# A nanobody against a Chryseobacterium cAMP-binding domain

An arginine on a β-strand, with a second arginine next in the chain, marks this site on a cAMP-binding domain from the Chryseobacterium group, of the kind found in CRP and protein kinase A regulatory subunits. The binder is a 122-residue nanobody.

Target sequence: MIEEDCLRLHGAVSRRFTAGTLLFSGFEEVGYYFQIVSGLITFTLTDAHRHNRICTISGRGEANYSILTDFPPLLDAIALTECSVLIMPKENFLFMVASEKGMMMHILKYLSEQLYNCMETNRIEFNKSPSDKIIELLHFLKFEETDQELFSLEIDLNLDQIAMMSGLNTEICIATIEKMEKDDSIKIRNGRIYF

Starting nanobody: DVQLVESGGGSVQAGGSLRLSCAASGRTLDGYAIAWFRQAPGKEREFVVAIEWYVGKKSYADSVKGRFTISVDNAKDTVYLQMNSLKPEDTAVYYCAAGEVDEDGNVEYDYWGLGTQVTVSS

A model of the two together, with the target as the first chain:
Amino acid sequence: MIEEDCLRLHGAVSRRFTAGTLLFSGFEEVGYYFQIVSGLITFTLTDAHRHNRICTISGRGEANYSILTDFPPLLDAIALTECSVLIMPKENFLFMVASEKGMMMHILKYLSEQLYNCMETNRIEFNKSPSDKIIELLHFLKFEETDQELFSLEIDLNLDQIAMMSGLNTEICIATIEKMEKDDSIKIRNGRIYF
Amino acid sequence: DVQLVESGGGSVQAGGSLRLSCAASGRTLDGYAIAWFRQAPGKEREFVVAIEWYVGKKSYADSVKGRFTISVDNAKDTVYLQMNSLKPEDTAVYYCAAGEVDEDGNVEYDYWGLGTQVTVSS
């Protein structure tokens, strides 16, 4: 988080976005820095079937530091709630970073902490059990279903697909599914999985 | 006061491209949005695209997203609208407009050009 008064000194202006407003689209050039003052912004992947997947949610003090690269954003930025941001041209932001004493080290420390957090998240994911990985997949498939009763969803995936999408080899996936049926995490009826 | 002059209109076949220009003059454009609107015969004027001059934030109508691109040339105080993959329904008079952007992102477009005709034949 950069001090809001410092951003304003360098030409940042206040801006509000109503819930649902698209700030920018993925793969389109973004020529501005923003830092969230209040509210929540989602970073969302829209697939070919027009299903939106929220990849991250950002709040107060978070910002689009990816503007330090020459790469376009990979995700759509959409206001989840009414948001207030400080917004400024990319060129003003780059000048501020170069000219404010200690600013570059502040941002480097912040980005290093974000890298550490990303590595910690990956370590946790690596240590997930095979059943946890499959359960996450099944929750993802059921998320938008109207009926949320236990075992109400027939899983329309074969074992190879479940293994691929869960990051498991097929032998581990089969053994894990057998264990999950035995402990009532899923039901198998006529050779089909229900969750 | 802001003065706006459009140019670049014309006729093309469906699937073609055109580039419109809007030259702005009269004052510093910081705090302003520059927008393109269009009006087909018998229809109400509709929003096409806008850019906030200072920060460069762009907004596109759904009907043109992915086909139209707005850009600025700060040295010439000129806004460009690149229109690709044109369709007959894009046929309209295109107007450049400008207005101040408030803290909530609302713009009252107080300054308007005279418009330029775009015709897309099938």

All structures and effects described here are computed from models of the interface, and none is measured. Numbering runs sequentially along each chain, without an antibody scheme. Each mutant is compared with the parent sequence, meaning the best design up to that point.

## CDR1

The first mutant, Y32L, exchanges the binder's aromatic Tyr32 for a smaller, aliphatic leucine. The starting nanobody has no reliable placement on the target, so the tyrosine has no assignable contacts.

The modelled interaction gets plainly stronger, and Y32L is carried forward in the parent sequence. Leu32 has no consistent partner on the target, so contacts do not explain the gain. An indirect effect on the neighbouring loops is possible.

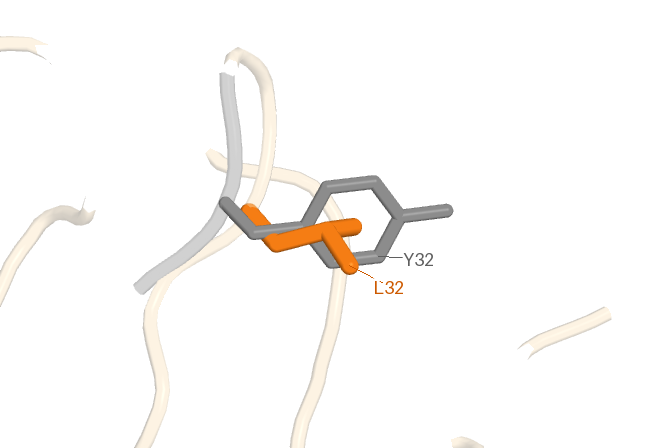
Y32L, with no target residue near enough to draw; close-ups show the old side chain in gray, the new one in orange and target residues in blue. Only one of the repeated predictions is pictured each time, with dashes for its possible hydrogen bonds; only those that persist from model to model count as bonds in the text.

## CDR2 and the acidic part of CDR3

E52I places a branched hydrocarbon in CDR2, where the binder's Glu52 forms a salt bridge with target Arg15. The change is predicted to be very harmful. The nanobody no longer settles into a credible position, probably because isoleucine offers nothing to balance the arginine's charge.

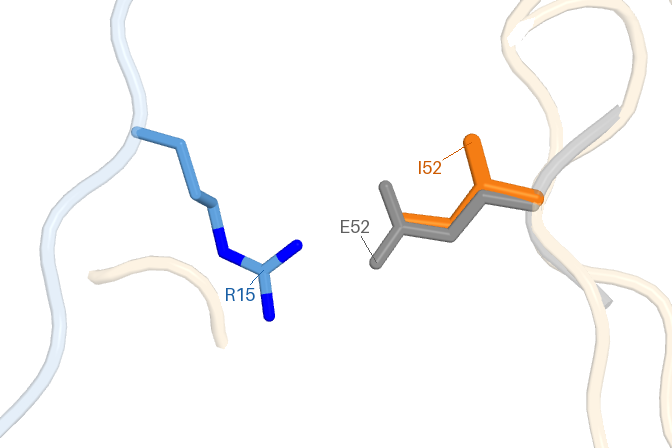
E52I laid onto the parent's pose, beside target Arg15.

Y54Q alters another CDR2 residue. Tyr54 lies against target Gly11 and Pro89, and hydrogen-bonds to the Gly11 backbone and to Asn92. This mutant scores far below the parent, and its placement is uncertain. Glutamine can form hydrogen bonds, but it presumably cannot replace a flat ring resting on glycine and proline.

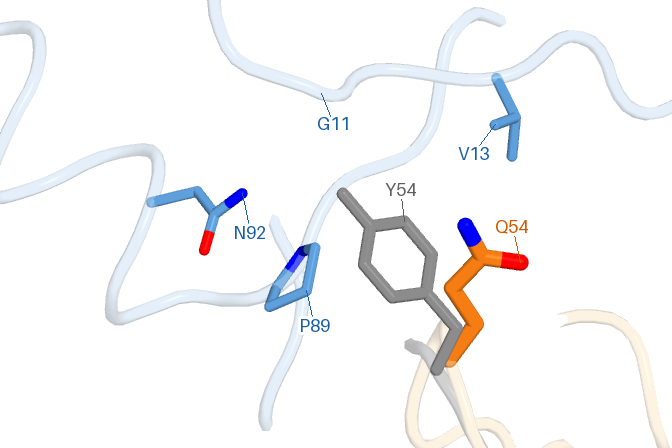
Y54Q superimposed on the parent's pose, with target Gly11, Val13, Pro89 and Asn92.

Y54W offers the same patch around Gly11 and Pro89 a larger aromatic ring. It is a plainly poorer predicted binder, though the drop is smaller than with glutamine. No dependable pose emerges. Tryptophan may preserve some packing, but its shape differs and it lacks tyrosine's hydroxyl.

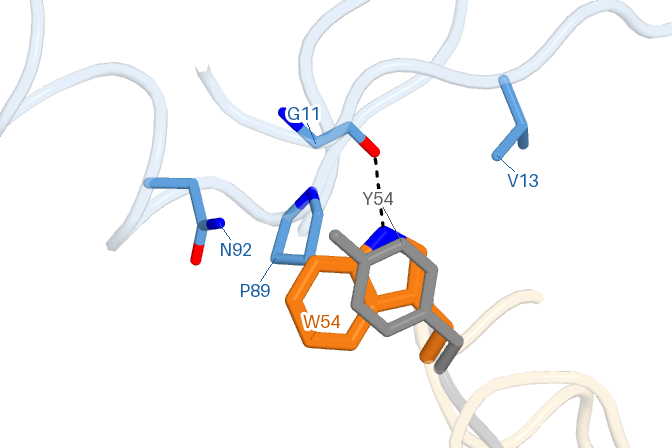
Y54W near target Gly11, Val13, Pro89 and Asn92.

In CDR3, D104Q replaces the aspartate that forms a salt bridge with target Arg16 by a longer, neutral amide. The modelled interaction gets much weaker, and the docking becomes unclear. The likely cause is the missing negative charge opposite the arginine.

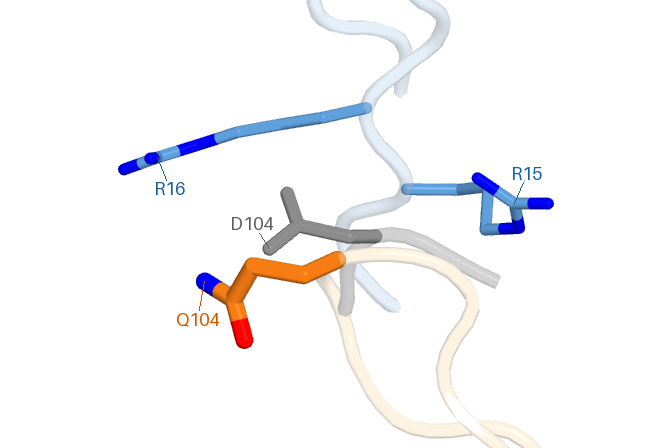
D104Q with target Arg15 and Arg16.

E52Q keeps the size and nearly the shape of Glu52, the binder's salt-bridge partner for Arg15, while removing its charge. The mutant falls far below the parent in predicted binding and has no well-defined pose. Since this close mimic fares as isoleucine does, the carboxylate itself appears to be what matters.

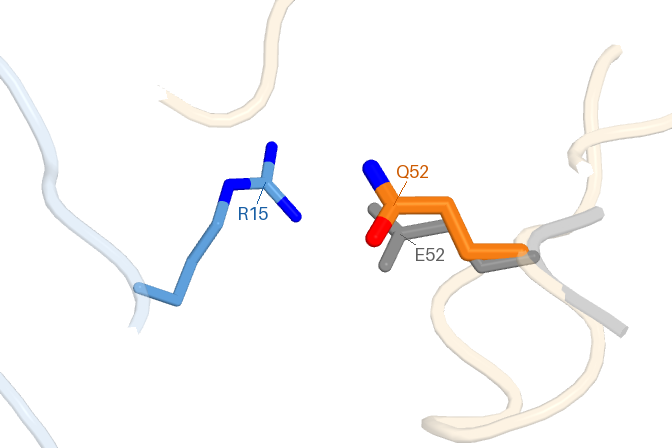
E52Q overlaid on the parent's pose, next to target Arg15.

Y54G removes the whole side chain that spans target Gly11, Pro89 and Asn92. A much poorer predicted binder results, with no trustworthy orientation on the target. Glycine supplies neither a packing surface nor a side-chain hydrogen bond, and it may also loosen the loop.

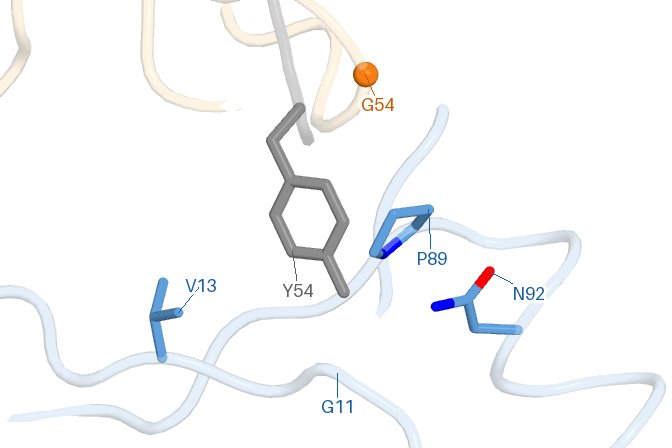
Y54G with target Gly11, Val13, Pro89 and Asn92.

Next door, the binder's Val55 rests on target Ile87 and Met88, and V55H puts a polar ring in its place. The predicted harm is large, and the complex loses its defined arrangement. Histidine is probably too bulky or too polar for this hydrophobic spot; the mutant cannot separate the two explanations.

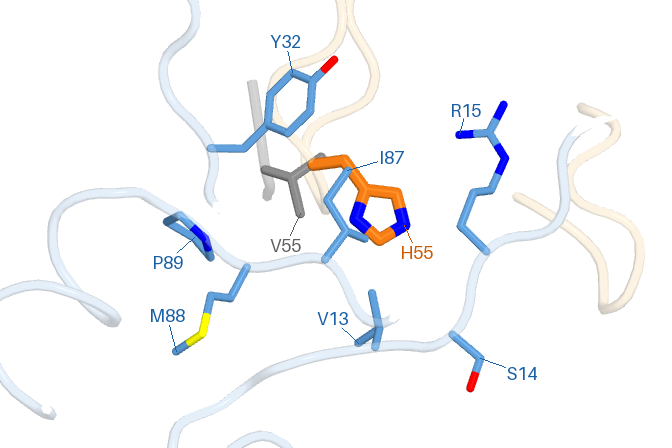
V55H laid onto the parent's pose, among target Val13, Ser14, Arg15, Tyr32, Ile87, Met88 and Pro89.

K57R keeps a positive charge at binder position 57, where lysine lies against Phe17 and Tyr32 of the target. The change is predicted to be harmless but no real help, and the parent sequence keeps lysine.

Arg57 still touches target Tyr32 and hydrogen-bonds to the backbone of Leu22 and Leu23. However, its charge sits close to target Arg15, the Phe17 contact is gone, and the binder's Tyr54 loses its hydrogen bond to Asn92. These gains and costs seem to cancel.

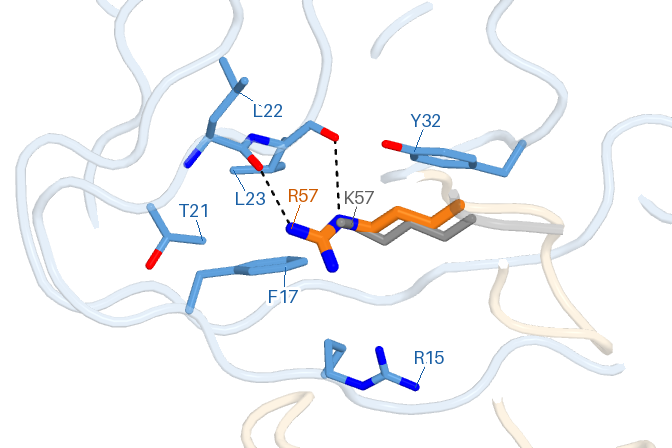
K57R with target Arg15, Phe17, Thr21, Leu22, Leu23 and Tyr32.

## Around the CDR3 turn and Tyr54

G105P introduces a rigid ring in CDR3, at a glycine that only grazes target Arg15. The modelled interaction weakens sharply, leaving the nanobody's position unresolved. Proline restricts the backbone and removes its amide hydrogen, which may distort the turn that presents the adjacent Asp104.

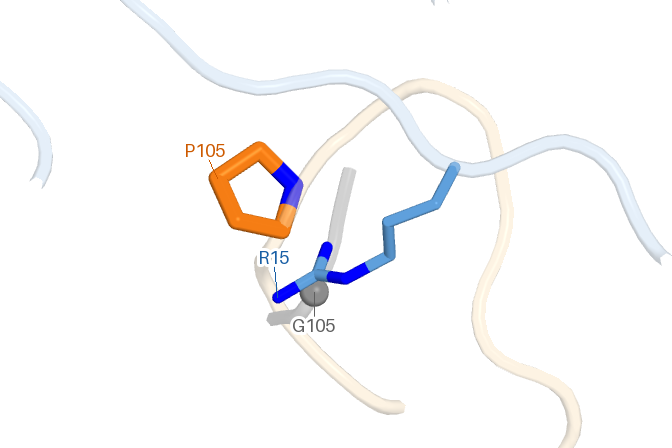
G105P beside target Arg15.

Y54T keeps a hydroxyl at binder position 54, on a much shorter side chain than the tyrosine that contacts Gly11, Pro89 and Asn92. It scores far below the parent and yields no convincing pose. Threonine probably cannot reach the same partners. Taken with the glutamine, tryptophan and glycine mutants, this suggests that the site uses both tyrosine's ring and the hydroxyl at its tip.

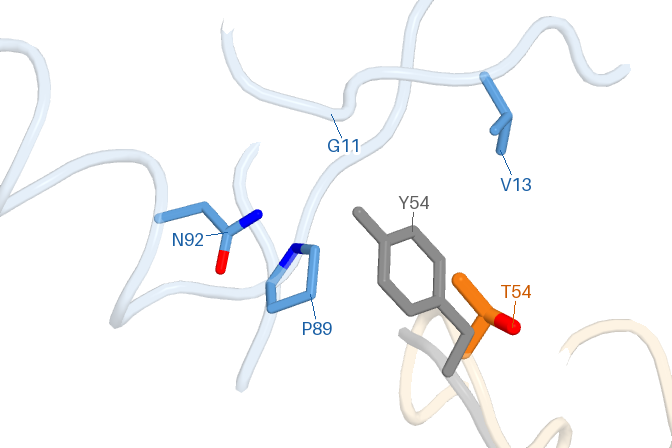
Y54T superimposed on the parent's pose, with target Gly11, Val13, Pro89 and Asn92.

G105I adds a hydrophobic side chain where the binder's Gly105 brushes Arg15. This change is predicted to be very harmful, and the binding geometry becomes uncertain. Isoleucine branches right beside the backbone, so, like proline, it may be hard to fit into this turn.

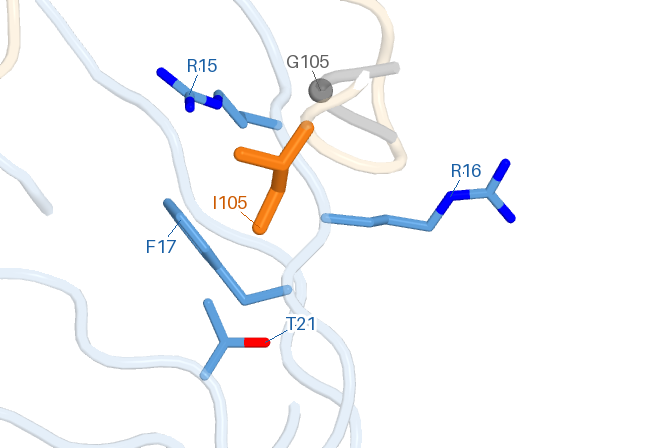
G105I with target Arg15, Arg16, Phe17 and Thr21.

D104G strips away the binder side chain that pairs with target Arg16. The mutant is a far poorer predicted binder, without a reliable docking position. Glutamine and glycine differ greatly in size and flexibility, so their shared lack of charge is the simplest explanation for both results.

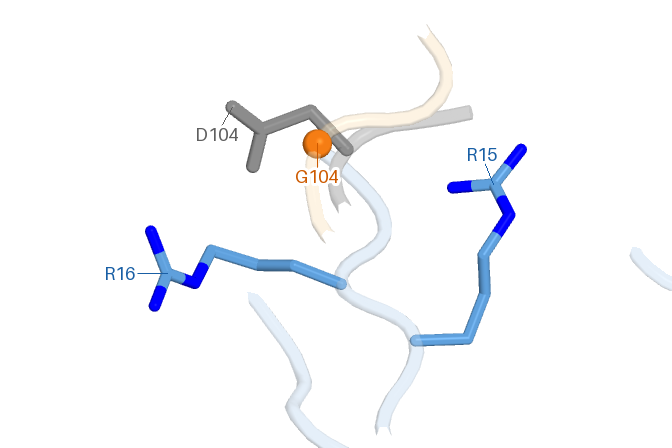
D104G near target Arg15 and Arg16.

E103D shortens an acidic CDR3 side chain by one carbon. Glu103 leans on target Ser14, and its backbone hydrogen-bonds to the backbone of Arg16. The modelled interaction gets plainly weaker, and no clear pose remains. Charge alone is evidently not enough here: aspartate may reach less well along the strand, or favor a backbone shape that pairs poorly with it.

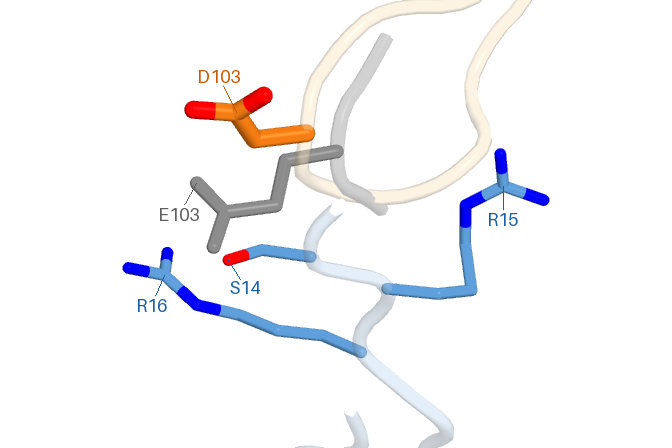
E103D alongside target Ser14, Arg15 and Arg16.

D102G removes another CDR3 acid, one that makes only glancing contact with Arg15. Predicted binding drops far below that of the parent, and the nanobody's placement is doubtful. So slight a contact does not explain the loss. Asp102 may help hold the loop's shape, or add to the negative charge facing the target's arginines.

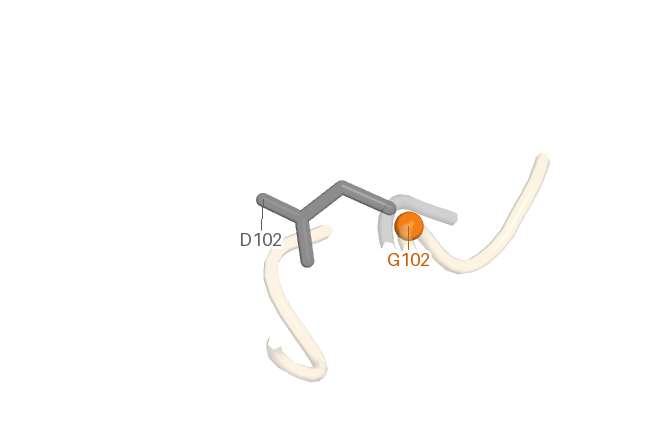
D102G, with no target residue close enough to be drawn.

## The surface around Arg15 and Phe17

K57L puts an uncharged leucine in place of the CDR2 lysine that lies on target Phe17 and Tyr32. The modelled interaction gets much stronger, and K57L joins Y32L in the parent sequence.

Leu57 packs against Phe17, and the backbone of the binder's Asp104 gains a hydrogen bond to Arg15. Leucine probably keeps the useful hydrocarbon contact of lysine while removing a positive charge near Arg15. That reading also fits K57R, which retains the charge and brings no net gain.

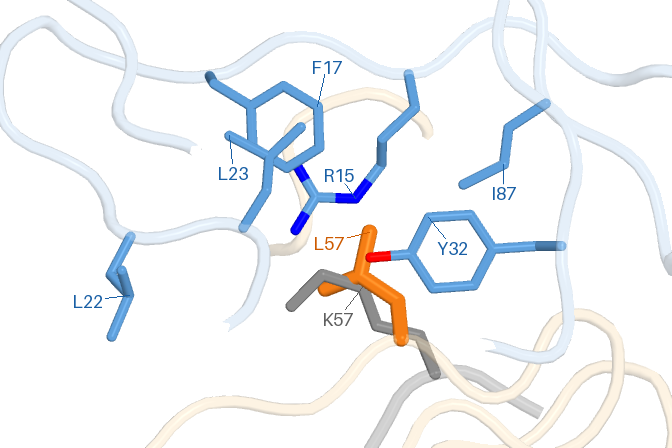
K57L with target Arg15, Phe17, Leu22, Leu23, Tyr32 and Ile87.

On this new parent, E52Y swaps the glutamate paired with target Arg15 for an aromatic ring, a group that can stack on arginine. The mutant scores far below the parent, and the models give it no settled pose. Any stacking apparently cannot replace the salt bridge, in line with the other neutral residues tried here.

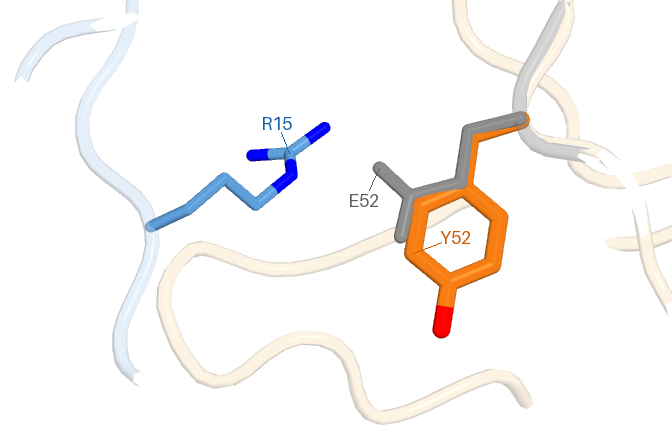
E52Y overlaid on the parent's pose, beside target Arg15.

G105R places a long, positively charged side chain at the CDR3 glycine that just skims Arg15. The change is predicted to be plainly helpful and is carried forward.

Arg105 packs against target Arg15 and Phe17 and hydrogen-bonds to the backbone of Arg16. The binder's Glu52 now also packs on Arg15, while the backbone hydrogen bond from Asp104 to Arg15 is lost. Arginine is flexible and unbranched near the backbone, so it may fit a turn that proline and isoleucine strain, although those were tried before K57L. The binder's nearby acids may offset its charge.

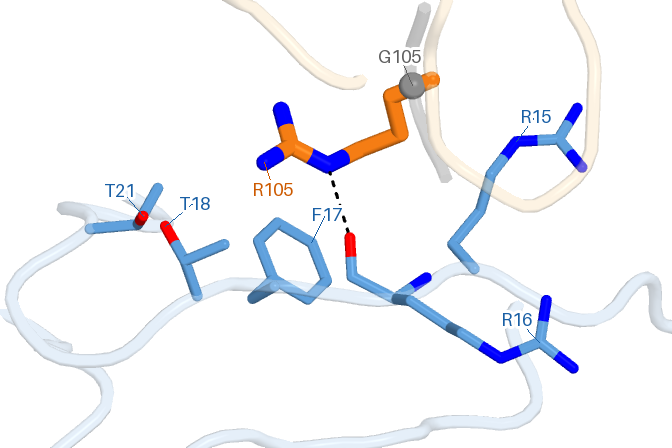
G105R with target Arg15, Arg16, Phe17, Thr18 and Thr21.

## The assembled interface

The best design overall is Y32L+K57L+G105R. It is a far better predicted binder than the starting nanobody, and its interface is modelled with confidence.

Final sequence: DVQLVESGGGSVQAGGSLRLSCAASGRTLDGLAIAWFRQAPGKEREFVVAIEWYVGLKSYADSVKGRFTISVDNAKDTVYLQMNSLKPEDTAVYYCAAGEVDEDRNVEYDYWGLGTQVTVSS

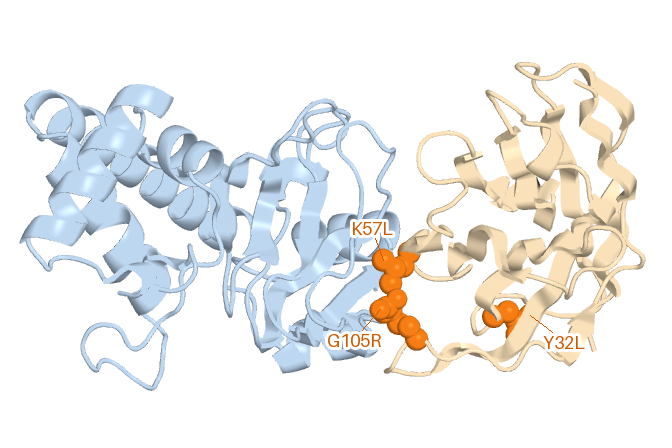
The whole final complex, with the target in pale blue, the binder in pale orange and the side chains that differ from the start as orange spheres.

## What the predictions favor

The predictions favor acidic partners for the target's adjacent arginines: Glu52 for Arg15 and Asp104 for Arg16. Glu103 is preferred over the shorter aspartate, and in the final model it forms a salt bridge with Arg16 as well as pairing with its backbone. Asp102 is worth keeping despite its minimal contact.

In CDR2, the models prefer tyrosine at 54, lying over target Gly11, Val13 and Pro89 and hydrogen-bonding to the Gly11 backbone and Asn92. They favor a small hydrophobic valine at 55 against Ile87 and Met88, and an uncharged leucine at 57, which in the final model touches both Phe17 and the target's Tyr32.

At 105, a long, flexible arginine that reaches Phe17 and the Arg16 backbone is favored. Leucine is preferred to tyrosine at binder position 32, for reasons the contacts leave open. The binder's Lys58, Lys65 and Val101 also meet target Glu28, Leu22 and Arg15, respectively, but their importance is untested.

The models argue against neutralizing the acids at 52, 102 or 104, replacing Tyr54, putting a bulky polar ring at 55, keeping a positive charge at 57, or placing proline or isoleucine at 105.